User: The target is a NifB/NifX family molybdenum-iron cluster-binding protein from a Candidatus Lokiarchaeota archaeon.

Target sequence: MTVIALPSKGNGGLNEDINKRFGKCESVTLVSLKNKDIDAVETFPIQSNEVIGNMGTYVASLVNNKNASIALVRFIGSKAYKFLNSQAIEIYQITEDNLKVKECVELYIQGKLTILSQPNAHLIED

Starting minibinder: PLNFKSEAEAQLGLKVMFRLYFEFLDMRKSGALSGLSEEELEAIERQFKDFFDDWARQNPGPD

A model of the two together, with the target as the first chain:
């Protein structure tokens, strides 16, 4: 069983969009695969937390605590990237805008995604 | 080598402190900490905040 994490908009789930920024997401969606089929979907709301201060590391730590082995991201900062990498969580890049969580997971299953070899949040244009 | 060792220790420290923080939150929800006053709970949260603030200061960069 493989557990894939994605930062998601809204309450998350297969029909919500992947969020642009890993650490500034509204929710985390966890997708469990069994034999290349989606077996389960869990969602976790992300609320600002003054105790932590750094929401990127909070999201990354949640992903690790939920035993994800793979993260699909559009943009991720160096703090979150280093933590996920330190826990051997593979990070794949989603390059297209406005994909739904389900579409991102399908691209992963099809082998169409490339590993993100370094953080890329500095490339975000506002 | 110093940067490598320092980074590895930083990531381990973060992993441990987040695991403790998640457990602290679970214990609050379950009532396991109901014997503590609000002042005691706030003191514990300040200790977590001090760690995360210090960690962020020592590990600069975007999220």

How does the binder sit?

Model: All structures and binding outcomes here are computed rather than measured. The binder's first helix lays L14, F18 and F22 across target I52, T57, Y58, S61, L62, N65 and F83. Its Q11 and K15 reach the target's K82 to Q87 stretch, and its Y21 meets N49, V51 and I52. From the second helix, F52 rests on target V51 and I52, and W55 on T57 and K79. The tail hydrogen-bonds around target G77 to K79.

User: Binder N59 grazes target K79, and P62 makes backbone hydrogen bonds with target S78 and K79. I'm planning to introduce N59->K and P62->D. What happens to binding?

Model: Predicted binding increases, and this becomes the running best. D62 hydrogen-bonds to target S78, while K59 finds no steady partner. Binder Y21 trades target N49 and V51 for E50, which L25 now touches too. Replacing the rigid proline may let the tail settle differently, though neither swap is tested alone.

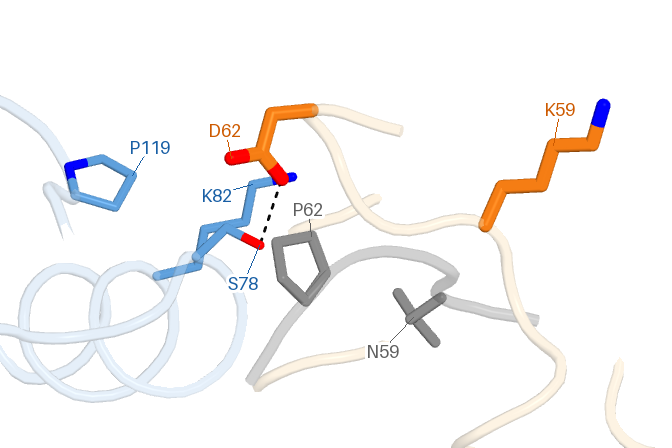
P62->D and N59->K near target S78, K82 and P119, with old side chains gray, new ones orange and target residues blue. These views use one predicted model apiece and draw its polar contacts as dashes; the discussion ignores those that don't recur across predictions.

User: Binder Y21 lies against target E50 and I52 and hydrogen-bonds to the E50 backbone, while K29 forms a salt bridge with E50. True or false: the Y21->I, K29->F variant binds less tightly than the running best.

Model: True, it is predicted to bind far less tightly. No reliable pose emerges. Isoleucine lacks the hydroxyl and phenylalanine the charge, so both polar links to target E50 are presumably lost.

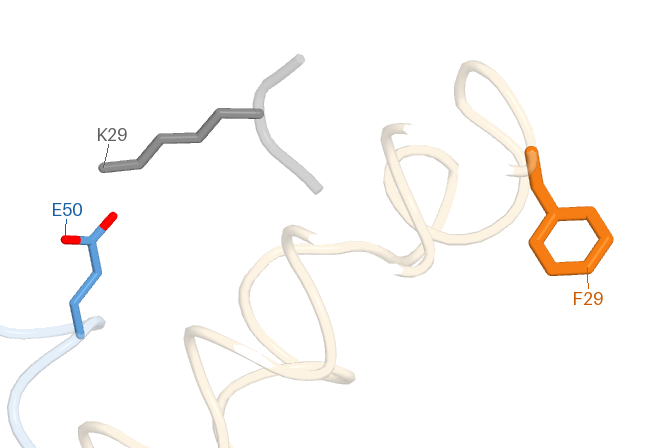
K29->F beside target E50.

User: Binder Q11 rests on target F83 and S86, and K29 pairs with target E50. Would Q11->D with K29->V leave it binding any differently?

Model: Yes, much more weakly in the prediction, which cannot place the binder with confidence. Valine cannot form the salt bridge, and aspartate would put a short, charged group by the ring of target F83. Either could be responsible.

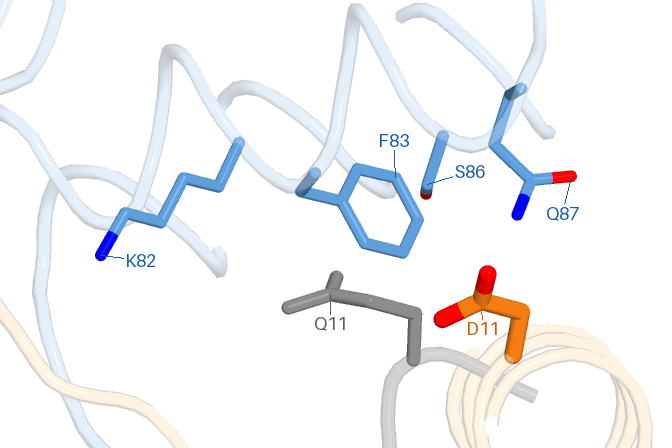
Q11->D among target K82, F83, S86 and Q87.

User: Binder E7 brushes target K82, L25 leans on target E50, and D62 hydrogen-bonds to target S78. If E7->D, L25->K and D62->Q were adopted, would they be worth keeping?

Model: No, computed binding declines sharply. D7 gains a salt bridge with target K82, but K25 only skims target N49, Q62 loses the S78 bond, and binder Y21 stops packing on E50. The new charge pair apparently cannot make up for those losses.

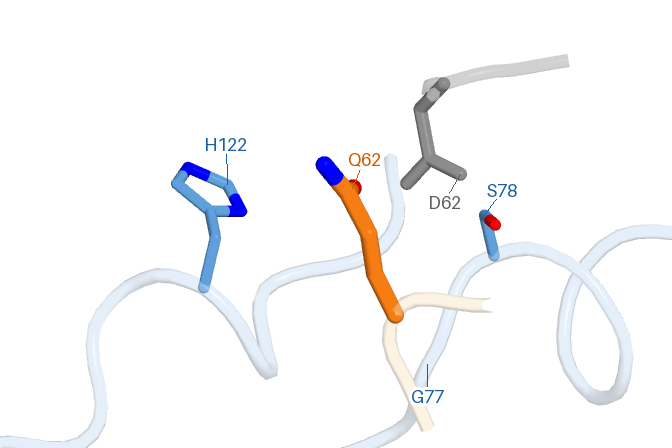
D62->Q near target G77, S78 and H122.

User: Binder R19 scarcely reaches target N65, and A56 scarcely reaches target K79. Categorise R19->D with A56->D: affinity-enhancing, affinity-reducing or affinity-neutral.

Model: Affinity-enhancing, by prediction, so both swaps join the running best. D19 hydrogen-bonds to target N65. D56 sits against target N54, hydrogen-bonds to its backbone and forms a salt bridge with K79. Turning marginal contacts into specific polar ones probably outweighs the hydrogen bond lost between binder K15 and target Q87.

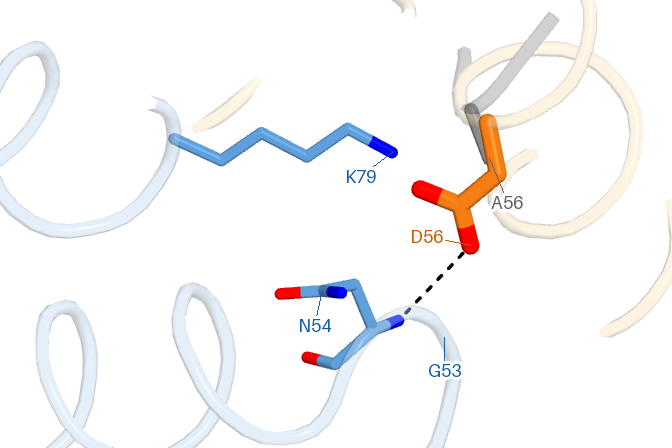
A56->D with target G53, N54 and K79.

User: Binder F22 nestles among target Y58, S61, L62 and N65, and D63 now hydrogen-bonds to the target backbone from G77 to A80. Would you expect F22->K with D63->S to loosen the hold?

Model: Yes, the modelled hold loosens greatly, and the pose becomes uncertain. Lysine brings a charge to a patch that held a nonpolar ring. Serine removes a carboxylate, a group well suited to the backbone NH groups at the start of a helix.

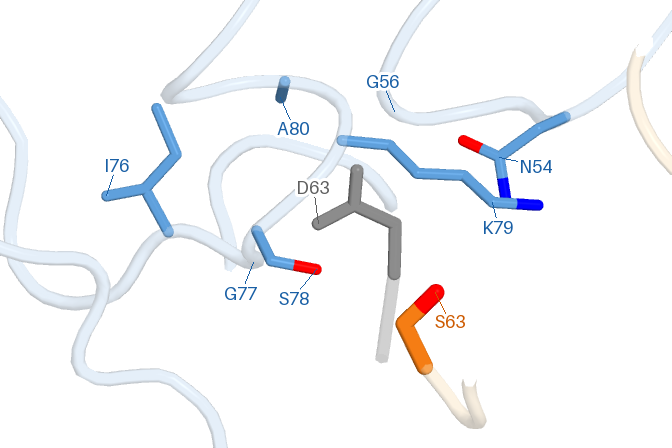
D63->S near target N54, G56 and I76 to A80.

User: Binder F48 just reaches target I52, and F52 lies on target I52 and G53. I'm planning F48->N and F52->Y. What happens to binding?

Model: Predicted binding drops steeply, with no trustworthy pose. Both swaps add polarity beside the nonpolar target I52. Since F48 hardly contacts the target, it may matter more for holding the binder's own helices together.

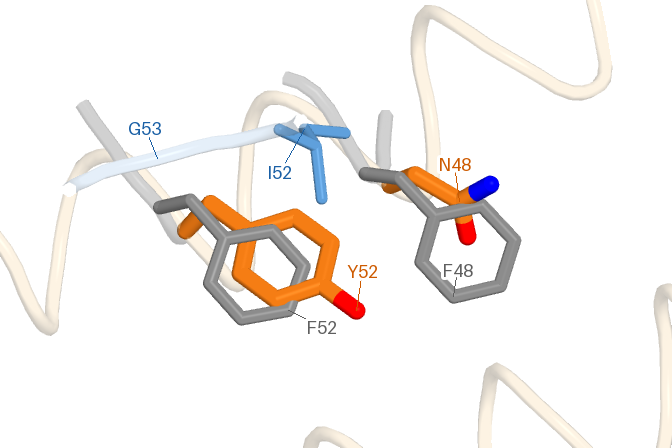
F52->Y and F48->N by target I52 and G53.

User: Binder L14 covers target T57 and F83, F22 sits by target Y58 and L62, and D63 holds the target's G77 to A80 backbone. True or false: the L14->M, F22->Y, D63->E variant binds less tightly than the running best.

Model: True, and by a wide predicted margin. Y22 keeps its packing and adds hydrogen bonds to target S61 and the L62 backbone. However, M14 loses target T57, E63 has no stable contact, and binder D19 lets go of N65. Glutamate keeps the charge but may be too long for the tail's site.

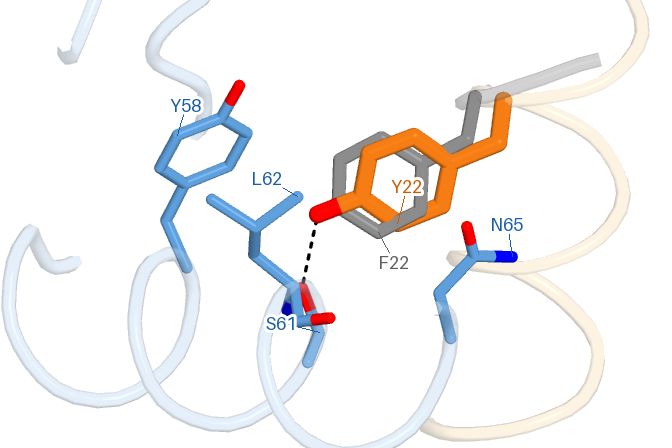
F22->Y among target Y58, S61, L62 and N65.

User: Binder F18 spans target I52, T57, Y58 and S61, K29 pairs with target E50, and F48 grazes target I52. Would F18->I, K29->R and F48->Y change binding?

Model: Yes, it is computed to be far weaker. R29 preserves the salt bridge, but I18 touches only target S61, Y48 makes no lasting contact, and binder F52 slips off target G53. Short, branched isoleucine probably cannot reach across the patch, though Y48 may share the blame.

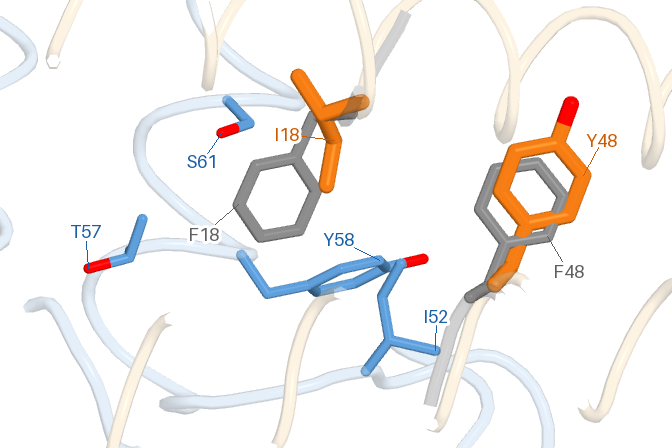
F18->I and F48->Y near target I52, T57, Y58 and S61.

User: Binder D19 hydrogen-bonds to target N65, and F48 is at the edge of target I52. Would D19->E with F48->Y be worth keeping?

Model: No, expected binding falls a long way. Neither new residue holds a target contact, and binder F52 again leaves G53. The longer acid may overshoot N65. F48->Y recurs from the previous design, making it suspect, although it never appears alone.

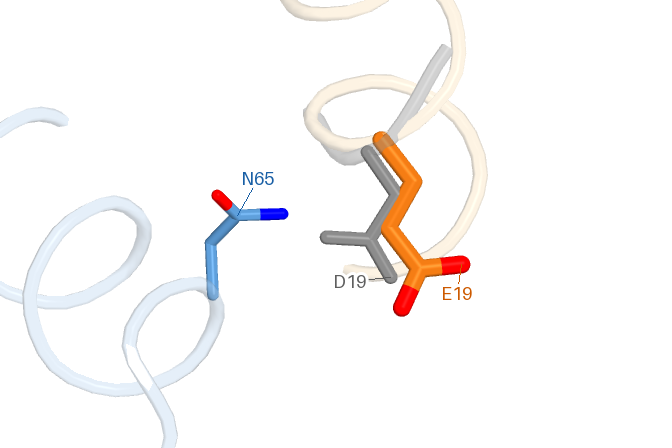
D19->E beside target N65.

User: Binder L25 rests on target E50, and D63 binds the target's G77 to A80 backbone. How would you categorise L25->F with D63->H for affinity?

Model: Strongly affinity-reducing in the model. Neither replacement engages the target steadily. Binder Y21 moves back to target N49 and V51, and K29 loses its bridge to E50. Leucine may help keep its neighbours on E50, and histidine is probably a poor substitute for the tail's carboxylate.

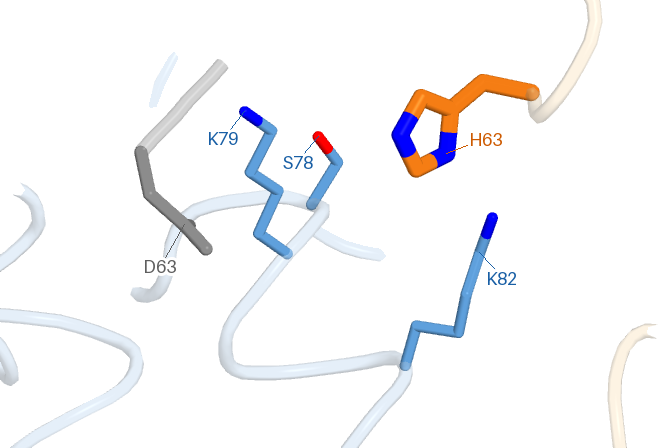
D63->H near target S78, K79 and K82.

User: In the running best, binder D62 only brushes target G77, S78, A121 and H122, while D63 bonds to the nearby target backbone. Would D62->A with D63->K loosen the hold?

Model: Yes, the predicted hold is much looser. Both positions lose contact and the binder shifts, with Y21 leaving target E50 and K15 leaving target Q87. A positive tail is plausibly unwelcome near target K79 and K82.

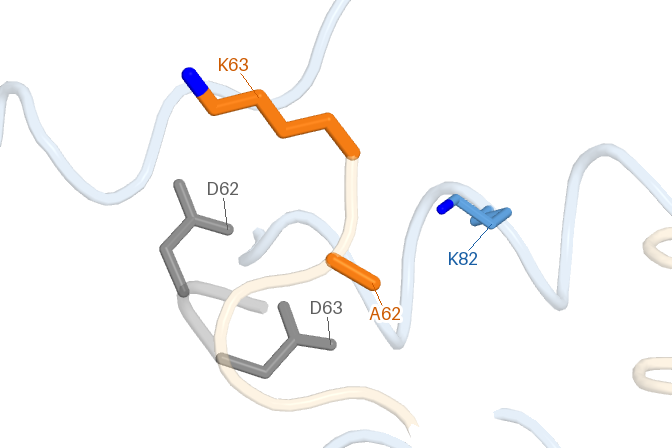
D63->K and D62->A near target K82.

User: Binder F22 packs by target Y58 and L62, K29 pairs with target E50, and D62 skims target S78. I'm planning F22->Y, K29->E and D62->K. What happens?

Model: Computed binding decreases greatly, and no convincing pose is found. The charge reversals could put E29 against target E50 and K62 near the target's lysines. Tyrosine fitted at 22 in an earlier model, so repulsion is the likelier cause, though that design also fared badly.

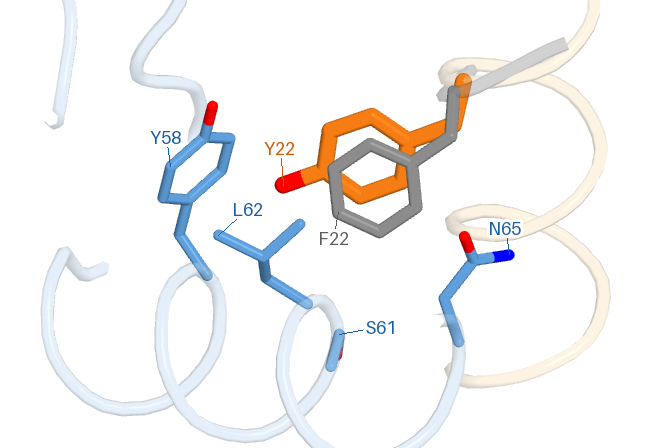
F22->Y with target Y58, S61, L62 and N65.

User: Binder F18 covers target I52, T57, Y58 and S61, D50 has no regular target contact, and K59 makes a backbone hydrogen bond to target K79. True or false: the F18->M, D50->R, K59->N variant binds less tightly than the running best.

Model: False, it is predicted to bind more tightly, and it becomes the running best. M18 keeps target I52, Y58 and S61 but not T57. R50 has no steady contact, the restored N59 only grazes target K79, and binder F52 loses G53. These contacts don't explain the gain, though flexible methionine does retain reach that isoleucine lacked.

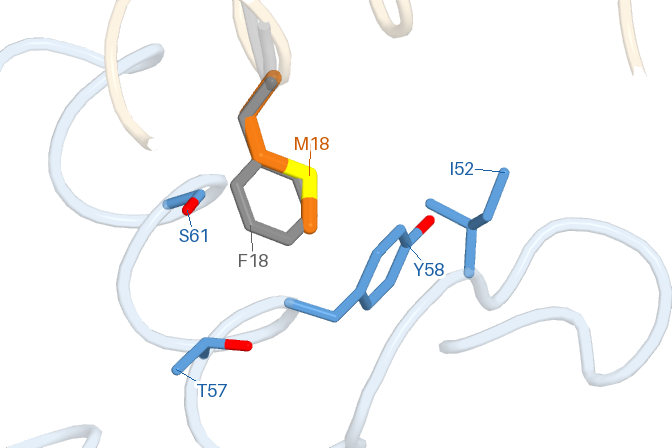
F18->M among target I52, T57, Y58 and S61.

User: Binder E7 lightly touches target K82, and L14 sits on target T57 and F83. Would E7->Y with L14->F make any difference?

Model: Yes, modelled binding is weaker. Both new residues keep the same partners, while binder Q11 loses target S86 and N59 gains a backbone bond to K79. The larger rings may nudge the helix, but the contacts offer little explanation.

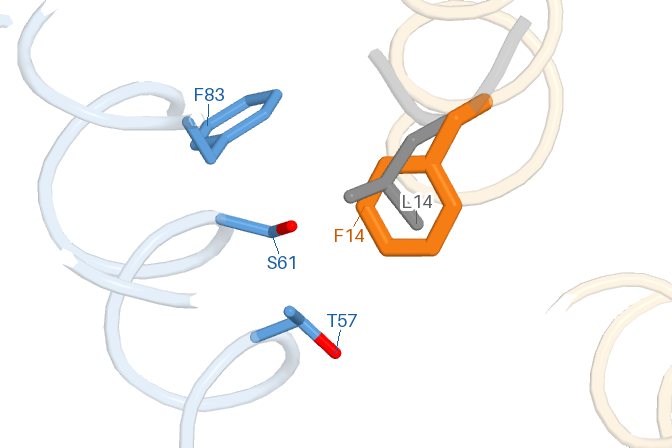
L14->F near target T57, S61 and F83.

User: Binder D56 engages target N54 and K79, and D63 now makes a backbone hydrogen bond to target R21. Would D56->S with D63->T be worth adopting?

Model: No, predicted binding declines heavily. T63 keeps the R21 bond, but S56 turns to target Y58 and the pose shifts, pulling binder L14 off F83 and K15 off Q87. Losing the salt bridge to target K79 probably removes an anchor.

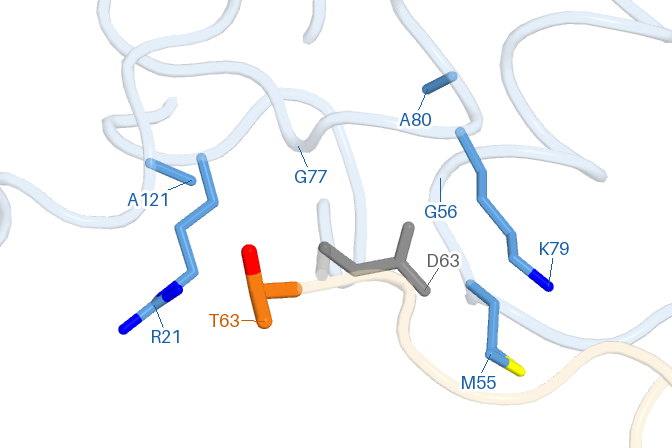
D63->T with target R21, M55, G56, G77, K79, A80 and A121.

User: Binder F52 lies against target I52, and D63 has its backbone bond to target R21. Categorise F52->L with D63->H.

Model: Affinity-reducing, as computed. L52 keeps target I52 and adds G53, but H63 has no steady partner and binder D62 loses a backbone bond with target S78. The tail looks the likelier source of the loss.

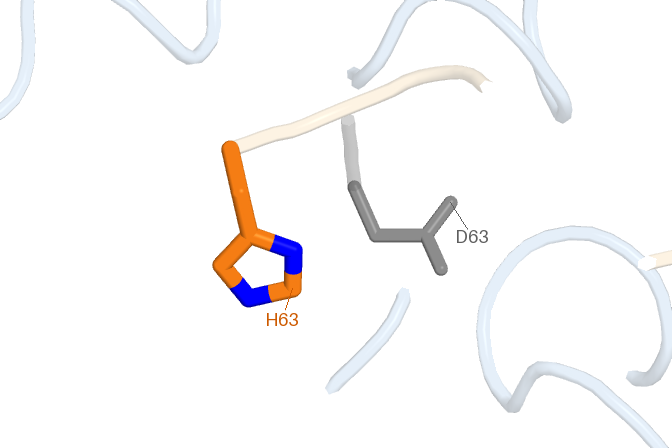
D63->H, with no target residue close enough to be drawn.

User: Binder L25 leans on target E50, and D56 bonds to the target's N54 backbone and pairs with K79. Would you expect L25->A with D56->E to loosen the hold?

Model: Yes, it loosens in the prediction. E56 keeps the salt bridge but loses the backbone bond, perhaps through its extra length. A25 loses contact, and binder Y21 and K29 both leave target E50, as in the design carrying phenylalanine at 25.

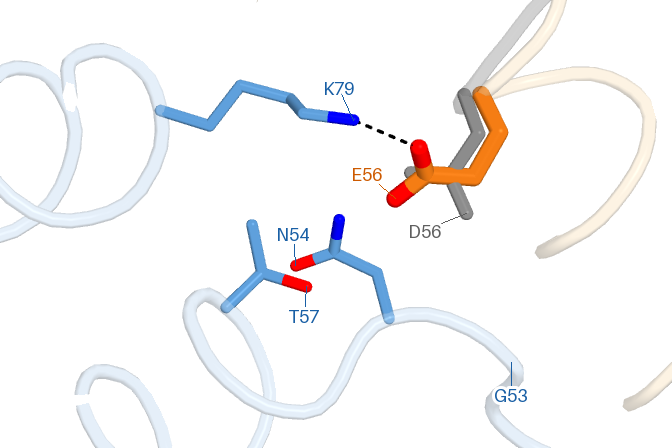
D56->E with target G53, N54, T57 and K79.

User: Which design comes out best overall?

Model: The one carrying F18->M, R19->D, D50->R, A56->D and P62->D, with position 59 back to asparagine. It is predicted to bind far better than the start, with a confidently modelled interface.

Final sequence: PLNFKSEAEAQLGLKVMMDLYFEFLDMRKSGALSGLSEEELEAIERQFKRFFDDWDRQNPGDD

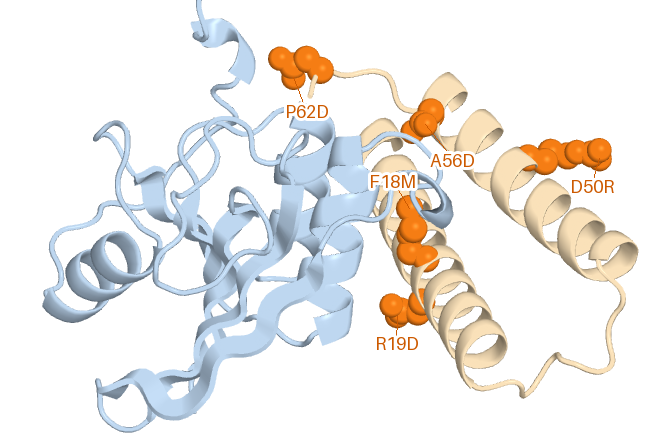
The final complex, with the target pale blue, the binder pale orange and side chains that differ from the start as orange spheres.

User: So what does this target want from a binder?

Model: The predictions favor a nonpolar center with well-placed charges around it, although swaps made in groups leave individual contributions uncertain. Binder L14, M18 and F22 cover the target surface formed by I52, T57, Y58, S61, L62 and F83, supported by F52 and W55, with Q11 and K15 beside target S86 and Q87. Target E50 is best served by tyrosine at binder position 21, leucine at 25 and a positive residue at 29.

Short acids are favored at binder 19 for target N65, at 56 for N54 and K79, and at 62 for S78. Aspartate is also worth keeping at 63, since every design replacing it fares worse, even though its modelled partners vary.

The predictions argue against lengthening those aspartates, putting positive charge at the tail's tip, removing the charge at 29, placing isoleucine at 18, or adding polarity at 22, 48 and 52.